Biochemist: A phenylalanine in a loop, with isoleucine and leucine nearby, marks this site on a type II toxin-antitoxin HicA family toxin from the Patescibacteria group.

The target is: MPRLNPLSAKKVIKKLESIGFIKTHQRGSHVYLKNADKIVTVPLHGGNKDVPIGTLHNIVVKQANLSIEKFNNL

The starting nanobody, numbered sequentially along its chain, is: QVQLVESGGGLVQAGGSLRLSCAVSGRTVSDSLMGWFRQAPGKEREFVATINGLIDSTLYADSVKGRFTISRDTAKNMVFLQMNSLKIEDTALYYCAVAKNLKTLFARYPEGYIYWGQGTQVTVSS

Modelled complex:
């Protein structure tokens, strides 16, 4: 069973951009990205700090509609 | 080596429905940005709909929103265009296409697409 690899917000955003998400704006500590009818929100934690695993799972699976395996391999 | 074959076109009365299919070989639709375009006689090729096969993100031309639905079947490696409430102005040759990459900046433009099918004719009568 694949598990999400921990990643910083910057790396999460780069992966999402590689598959067509575009940053639209930032509100407080959250960056919003859009891919047509999909919207993803990534919380910033400053530099190298990893996104909490539960939050990352929600971003990848629920918001971006990606499998864990596909996301890890981006 | 990448080939796209459209089918499902035909003659239909206004208000009717058609479902177009695109069989794709040489490329996996679940890893691709797929599009439908159309061209009426004397007009430029026009964007209809696109789907990002990885995330099922969809985008539609304003003229078809609410009437047309793009979808995919990853097991059969096919893309579909369900066309409801057809109008005379929907008459065109409909093309399936595969984008150069997954970036959506050029998804509405033919220039964003590298492989094209031969097209299937849709004719809507009054």
């Amino acid at each position: 069973m694949p598990r999400l690899n921990p990643l910083s917000a910057k790396k999460v955003i780069k992966k999402l951009e590689s598959i067509g998400f575009i940053k639209t704006h930032q509100r407080g500590s959250h960056v919003y990205l859009k891919n047509a009818d999909k919207i993803v929100t990534v919380p910033l934690h400053g530099g190298n700090k990893d996104v909490p695993i539960g939050t990352l799972h929600n971003i990848v699976v629920k918001q971006a509609n990606l499998s864990i395996e596909k996301f890890n391999n981006l | 080596q990448v080939q796209l074959v459209e089918s499902g076109g035909g003659l239909v009365q206004a208000g009717g429905s058609l479902r177009l299919s695109c069989a794709v070989s040489g490329r996996t639709v679940s890893d691709s940005l797929m599009g439908w375009f159309r061209q009426a006689p004397g007009k430029e090729r026009e964007f209809v709909a696109t789907i990002n096969g990885l995330i099922d993100s969809t985008l539609y031309a304003d003229s078809v929103k609410g009437r047309f639905t793009i979808s995919r079947d990853t097991a059969k490696n096919m893309v579909f265009l369900q066309m409801n409430s057809l109008k005379i102005e929907d008459t065109a040759l409909y093309y399936c296409a595969v984008a150069k990459n997954l970036k959506t900046l050029f998804a509405r433009y033919p220039e964003g697409y590298i492989y094209w099918g031969q097209g299937t004719q849709v004719t809507v009568s009054s």

Structural biologist: The structures are models, so every effect on binding is computed, not measured. We compare each mutant with the reference, the best design so far.

Biochemist: Binder Gly112, in CDR3, has no lasting contact with the target. Does G112E make a stronger partner?

Structural biologist: No, a predicted weaker one, with no reliable docking position. Contacts don't explain it; perhaps the loop needs glycine's flexibility.

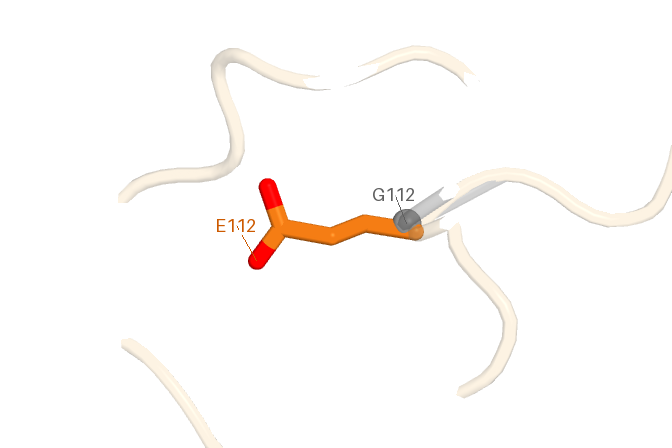
G112E overlaid on the reference pose, with the old side chain gray, the new one orange, and no target residue (blue in other close-ups) near enough to draw. These views use one predicted model apiece and draw its polar contacts as dashes; the discussion ignores those that don't recur across predictions.

Biochemist: In CDR1, Asp31 forms a salt bridge with target Lys70. In CDR2, Ile55 packs against target Phe21, Asn35, Ala64 and Leu66, its backbone hydrogen-bonding to Asn65, while Asp56 grazes Asp37, Lys38 and Asn65. Which binds more tightly, D31K/I55M/D56A or the reference?

Structural biologist: The reference, by prediction; the mutant's placement is uncertain. Lysine facing Lys70 could turn attraction into repulsion, but no mutation here can be singled out.

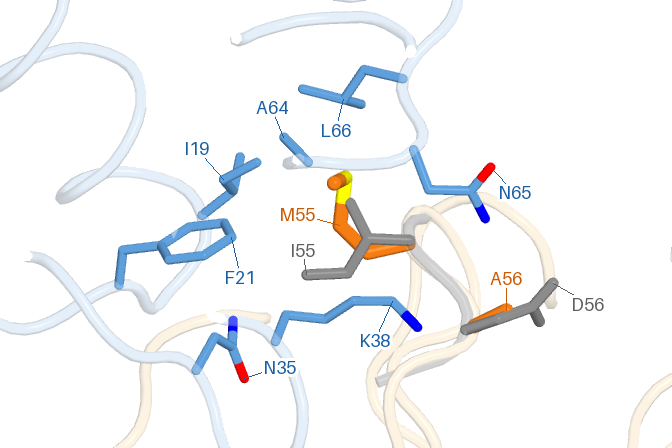
I55M and D56A overlaid on the reference pose, near target Phe21, Asn35, Lys38 and Leu66.

Biochemist: CDR2's Leu54 rests against target Ile19, Leu66 and Lys70. Would L54S hurt the grip?

Structural biologist: Yes, modeled binding weakens, and no dependable pose emerges. Serine is probably too small and polar to cover that greasy patch.

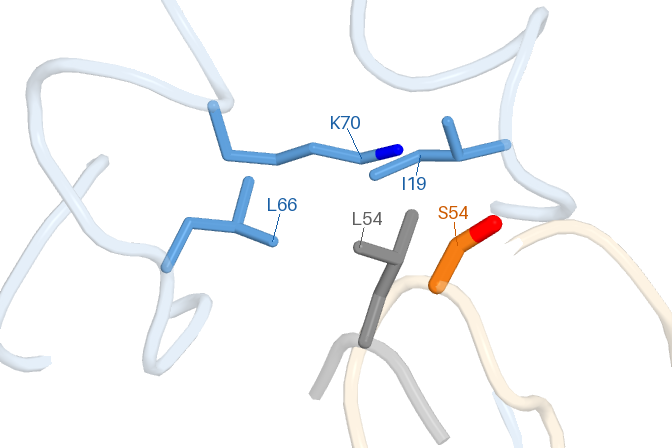
L54S beside target Ile19, Leu66 and Lys70.

Biochemist: Also in CDR2, Asn52 hydrogen-bonds to the backbone of target Ile19, and Thr58 bonds to target Asp37 through backbone and side chain. Does N52Y/T58W offer a stronger partner?

Structural biologist: No, it is predicted to be weaker, without a trustworthy pose. Bulky rings may disrupt these close polar contacts, though either mutation could be responsible.

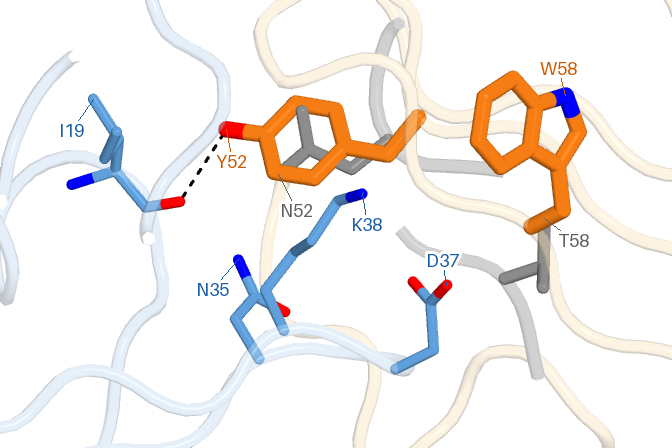
N52Y and T58W with target Ile19, Asn35, Asp37 and Lys38.

Biochemist: Take Ile55 alone, nestled against target Phe21 and Leu66. Which holds tighter, I55W or the reference?

Structural biologist: The reference is expected to. The mutant finds no convincing position, plausibly because tryptophan overfills a space that suits isoleucine.

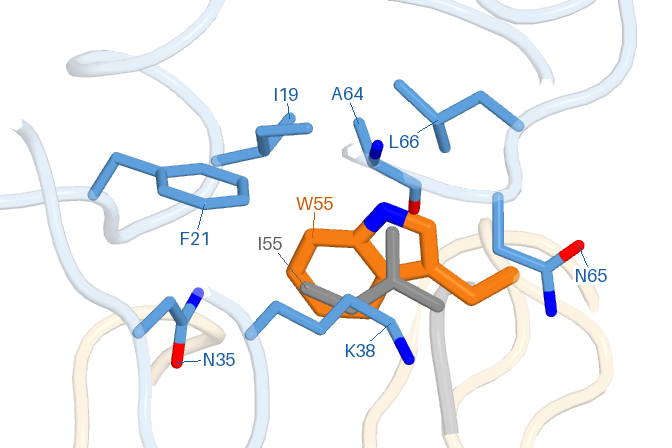
I55W among target Phe21, Asn35, Ala64 and Leu66.

Biochemist: In CDR3, Leu102 leans on target Ile19, and Lys103 brushes target Gly20. Would L102M/K103I loosen the hold?

Structural biologist: No, predicted binding holds about steady, so the reference stays. Methionine still covers Ile19, and isoleucine only skims Gly20. Apparently a similar flexible, nonpolar side chain serves at 102.

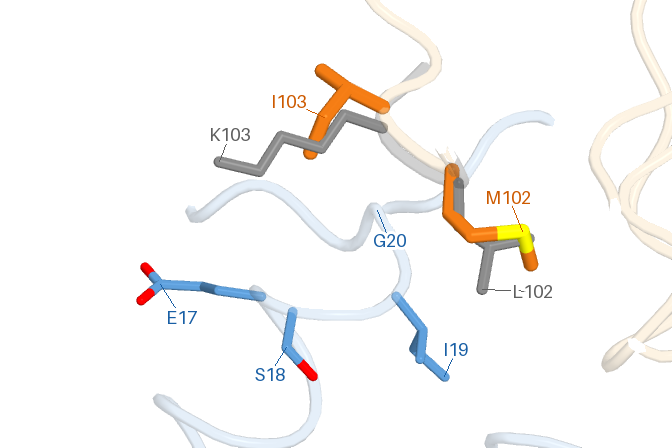
L102M and K103I near target Ser18, Ile19 and Gly20.

Biochemist: Does L102Y, replacing that same leucine on Ile19, give a stronger partner?

Structural biologist: No, a weaker one in the model, and its pose is doubtful. A rigid, polar-tipped ring may fit poorly where leucine and methionine can adjust.

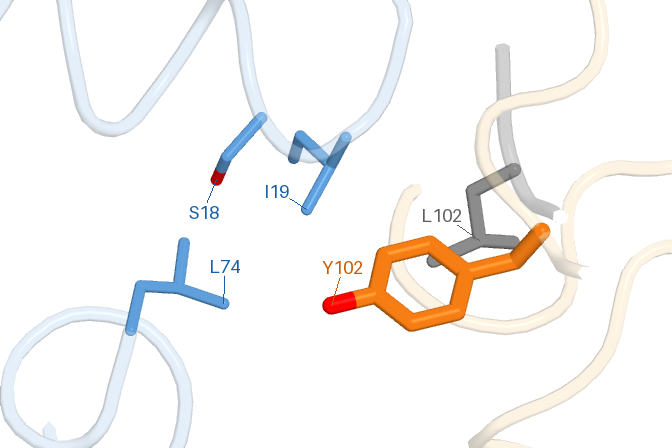
L102Y with target Ser18, Ile19 and Leu74.

Biochemist: Compare T58I with the reference, whose threonine makes those hydrogen bonds to target Asp37. Which binds more tightly?

Structural biologist: Neither; the predictions look equivalent, and we keep threonine. Isoleucine loses the side-chain bond but retains the backbone one, suggesting the hydroxyl is dispensable.

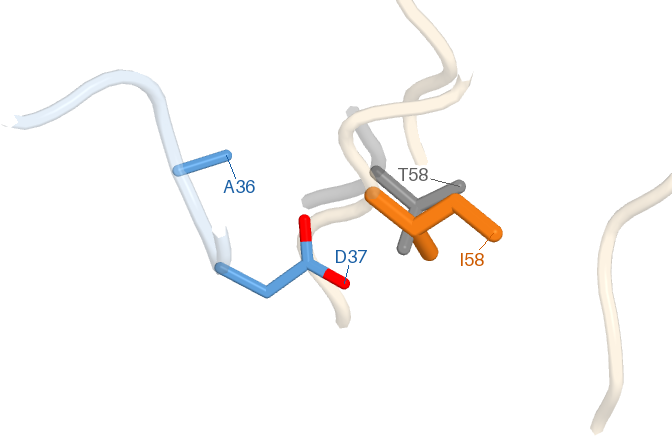
T58I beside target Ala36 and Asp37.

Biochemist: CDR3's Tyr113 makes no consistent target contact. Would Y113D hurt binding?

Structural biologist: No, it is predicted to improve it, and this mutant becomes the reference. Aspartate makes no steady contact either. Distant attraction to this lysine-rich target is possible, as is a change in loop shape.

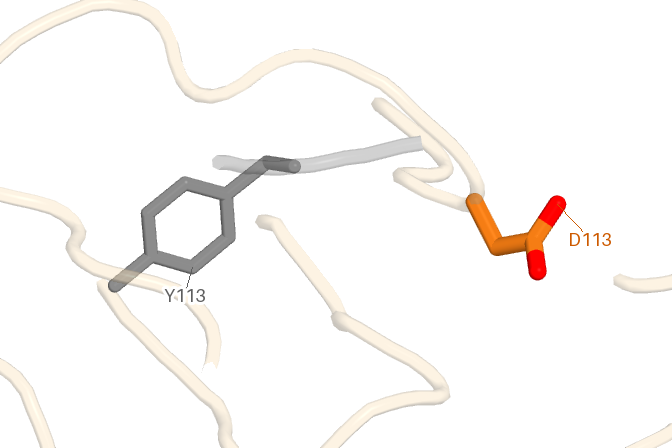
Y113D with the earlier binder overlaid on the new pose, and no target residue within drawing range.

Biochemist: Ala107, in the same loop, also stays clear of the target. Does adding A107E make a stronger partner?

Structural biologist: Yes, by prediction, so it is carried forward. Glutamate gains no lasting contact. Charge may again help at a distance, although G112E shows that where the acid goes matters.

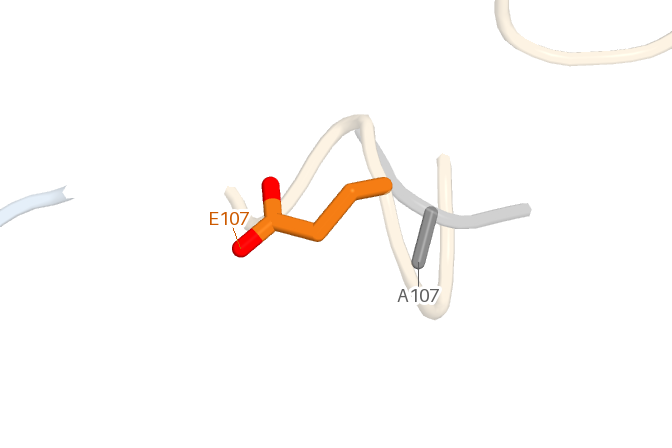
A107E, with no target residue close enough to show.

Biochemist: Ile55 now packs against target Phe21, Asn35 and Leu66, still bonding to Asn65. Which binds more tightly, I55L or the reference?

Structural biologist: The reference, in the model. Leucine keeps those packing partners and adds Ile19 and Lys38, but the backbone bond to Asn65 disappears. Its different branching probably shifts the loop, so touching more residues need not help.

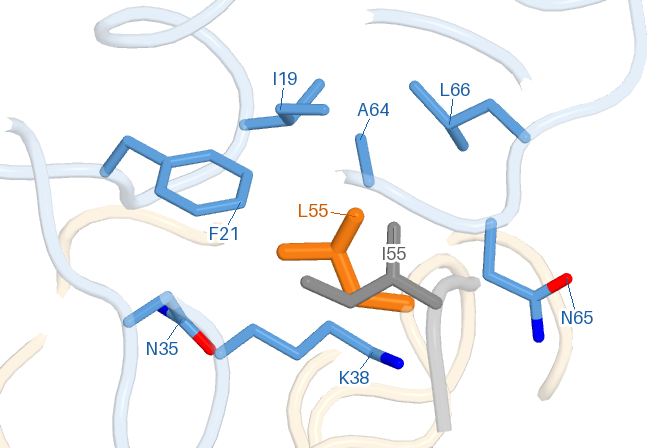
I55L amid target Ile19, Phe21, Asn35, Lys38, Asn65 and Leu66.

Biochemist: Asp56 lightly touches target Lys38 and Asn65, and Thr58 bonds to target Asp37, including backbone to backbone. Would D56T/T58R hurt the grip?

Structural biologist: Yes, computed binding weakens. Thr56 only grazes Asp37, Lys38 and Asn65. Arg58 keeps a backbone bond to Asp37, but loses the backbone-to-backbone and side-chain bonds and forms no salt bridge. That looser pairing may be the cost, though D56T could contribute.

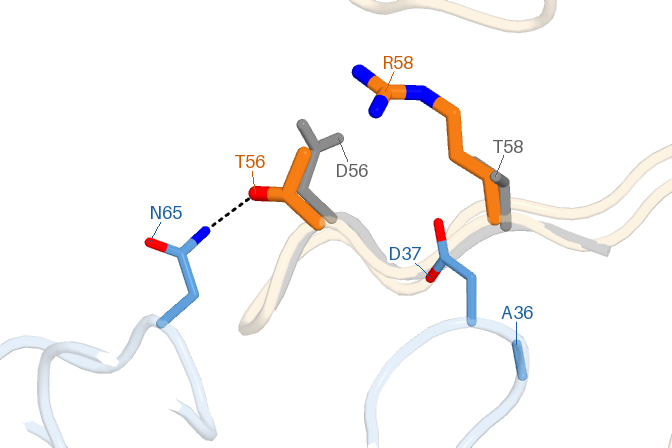
T58R and D56T near target Ala36, Asp37 and Asn65.

Biochemist: CDR1's Met34 has no regular target contact, and CDR3's Leu105 just reaches target Ile22. Is M34V/L105N a stronger partner?

Structural biologist: Yes, a predicted stronger one, and it becomes the reference. Neither new residue holds a contact, so the interface offers no explanation, and the credit cannot be divided.

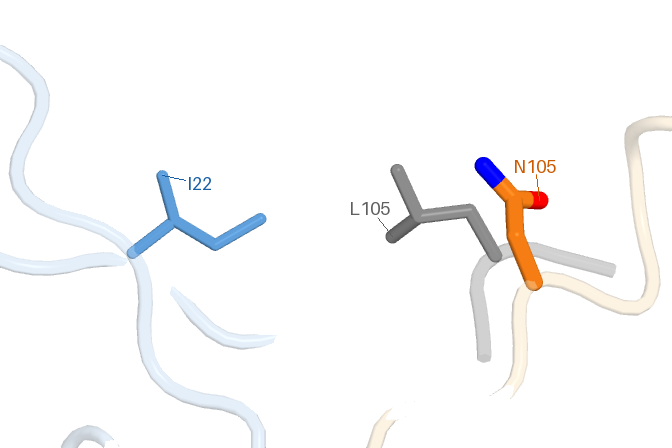
L105N near target Ile22.

Biochemist: Leu54 lies against target Ile19, Leu66 and Lys70, Asp56 skims Lys38 and Asn65, and CDR3's Ala99 has no steady contact. Which binds more tightly, L54M/D56G/A99G or the reference?

Structural biologist: The mutant is predicted to, and we keep all its mutations. Met54 retains leucine's partners and reaches target Leu74, Gly56 only brushes Lys38, and Gly99 stays out of contact. Longer nonpolar reach would fit the loss with serine at 54, but the glycines may also help by relaxing their loops.

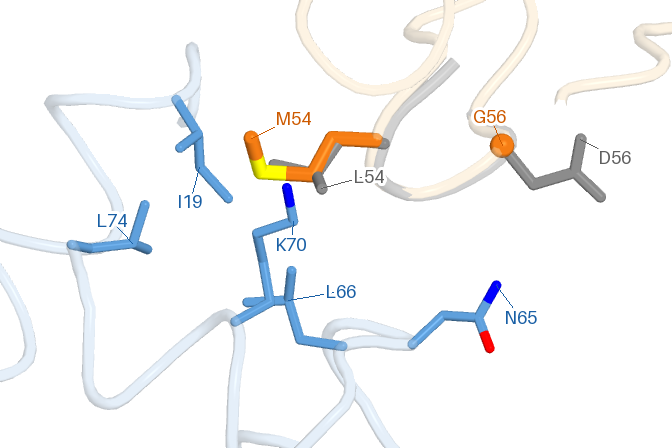
L54M and D56G with target Ile19, Asn65, Leu66, Lys70 and Leu74.

Biochemist: Asp31 pairs with target Lys70, while CDR2's Ser57 hydrogen-bonds to target Asn35 and sits against it and Lys38. Would D31S/S57I hurt the hold?

Structural biologist: Yes, predicted binding falls sharply, and the pose becomes unreliable. Serine lacks the charge for a salt bridge and isoleucine lacks a hydroxyl; either loss, or both, could account for it.

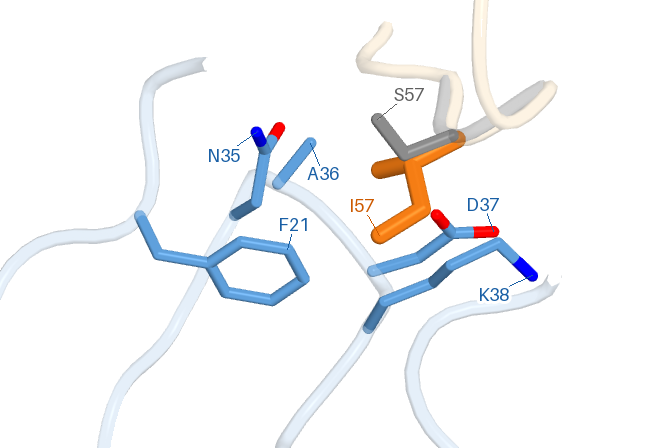
S57I overlaid on the reference pose, near target Asn35, Asp37 and Lys38.

Biochemist: In this reference, Ile55 contacts target Phe21, Asn35, Lys38 and Leu66 and bonds to Asn65. Does I55W give a stronger partner here?

Structural biologist: No, a far weaker one by prediction, with no credible placement. Even beside Met54 and Gly56, there seems to be too little room for tryptophan.

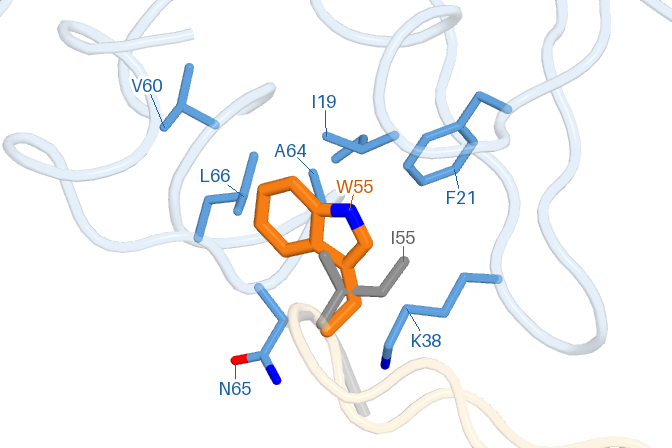
I55W overlaid on the reference pose, among target Phe21, Lys38, Val60 and Leu66.

Biochemist: Which design comes out best overall?

Structural biologist: The one carrying M34V, L54M, D56G, A99G, L105N, A107E and Y113D. It has a confidently modeled interface and is predicted to bind far better than the start.

Its sequence is: QVQLVESGGGLVQAGGSLRLSCAVSGRTVSDSLVGWFRQAPGKEREFVATINGMIGSTLYADSVKGRFTISRDTAKNMVFLQMNSLKIEDTALYYCAVGKNLKTNFERYPEGDIYWGQGTQVTVSS

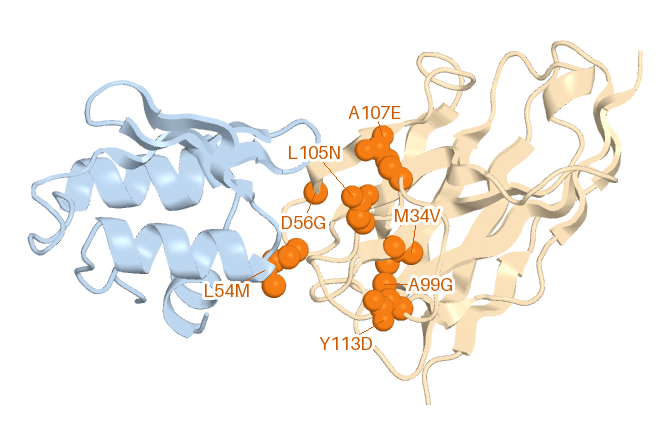
The whole final complex, with the target pale blue, the binder pale orange, and side chains that differ from the start as orange spheres.

Biochemist: What does this target want from a binder?

Structural biologist: The predictions favor a nonpolar center on CDR2: methionine at 54 across target Ile19, Leu66, Lys70 and Leu74, and isoleucine at 55 against Phe21, with its backbone bonded to Asn65. Leucine or methionine at 102 also covers Ile19.

Around that center, they favor keeping binder Asp31 for target Lys70, Asn52 for the Ile19 backbone and Ser57 for Asn35, though these were only changed in combinations. Position 58 seems to need its backbone bond to Asp37 more than its hydroxyl. Away from the interface, acids at 107 and 113 are favored.

They argue against serine at 54, leucine or tryptophan at 55, tyrosine at 102 and glutamate at 112, and more tentatively against bulky residues at 52 and 58.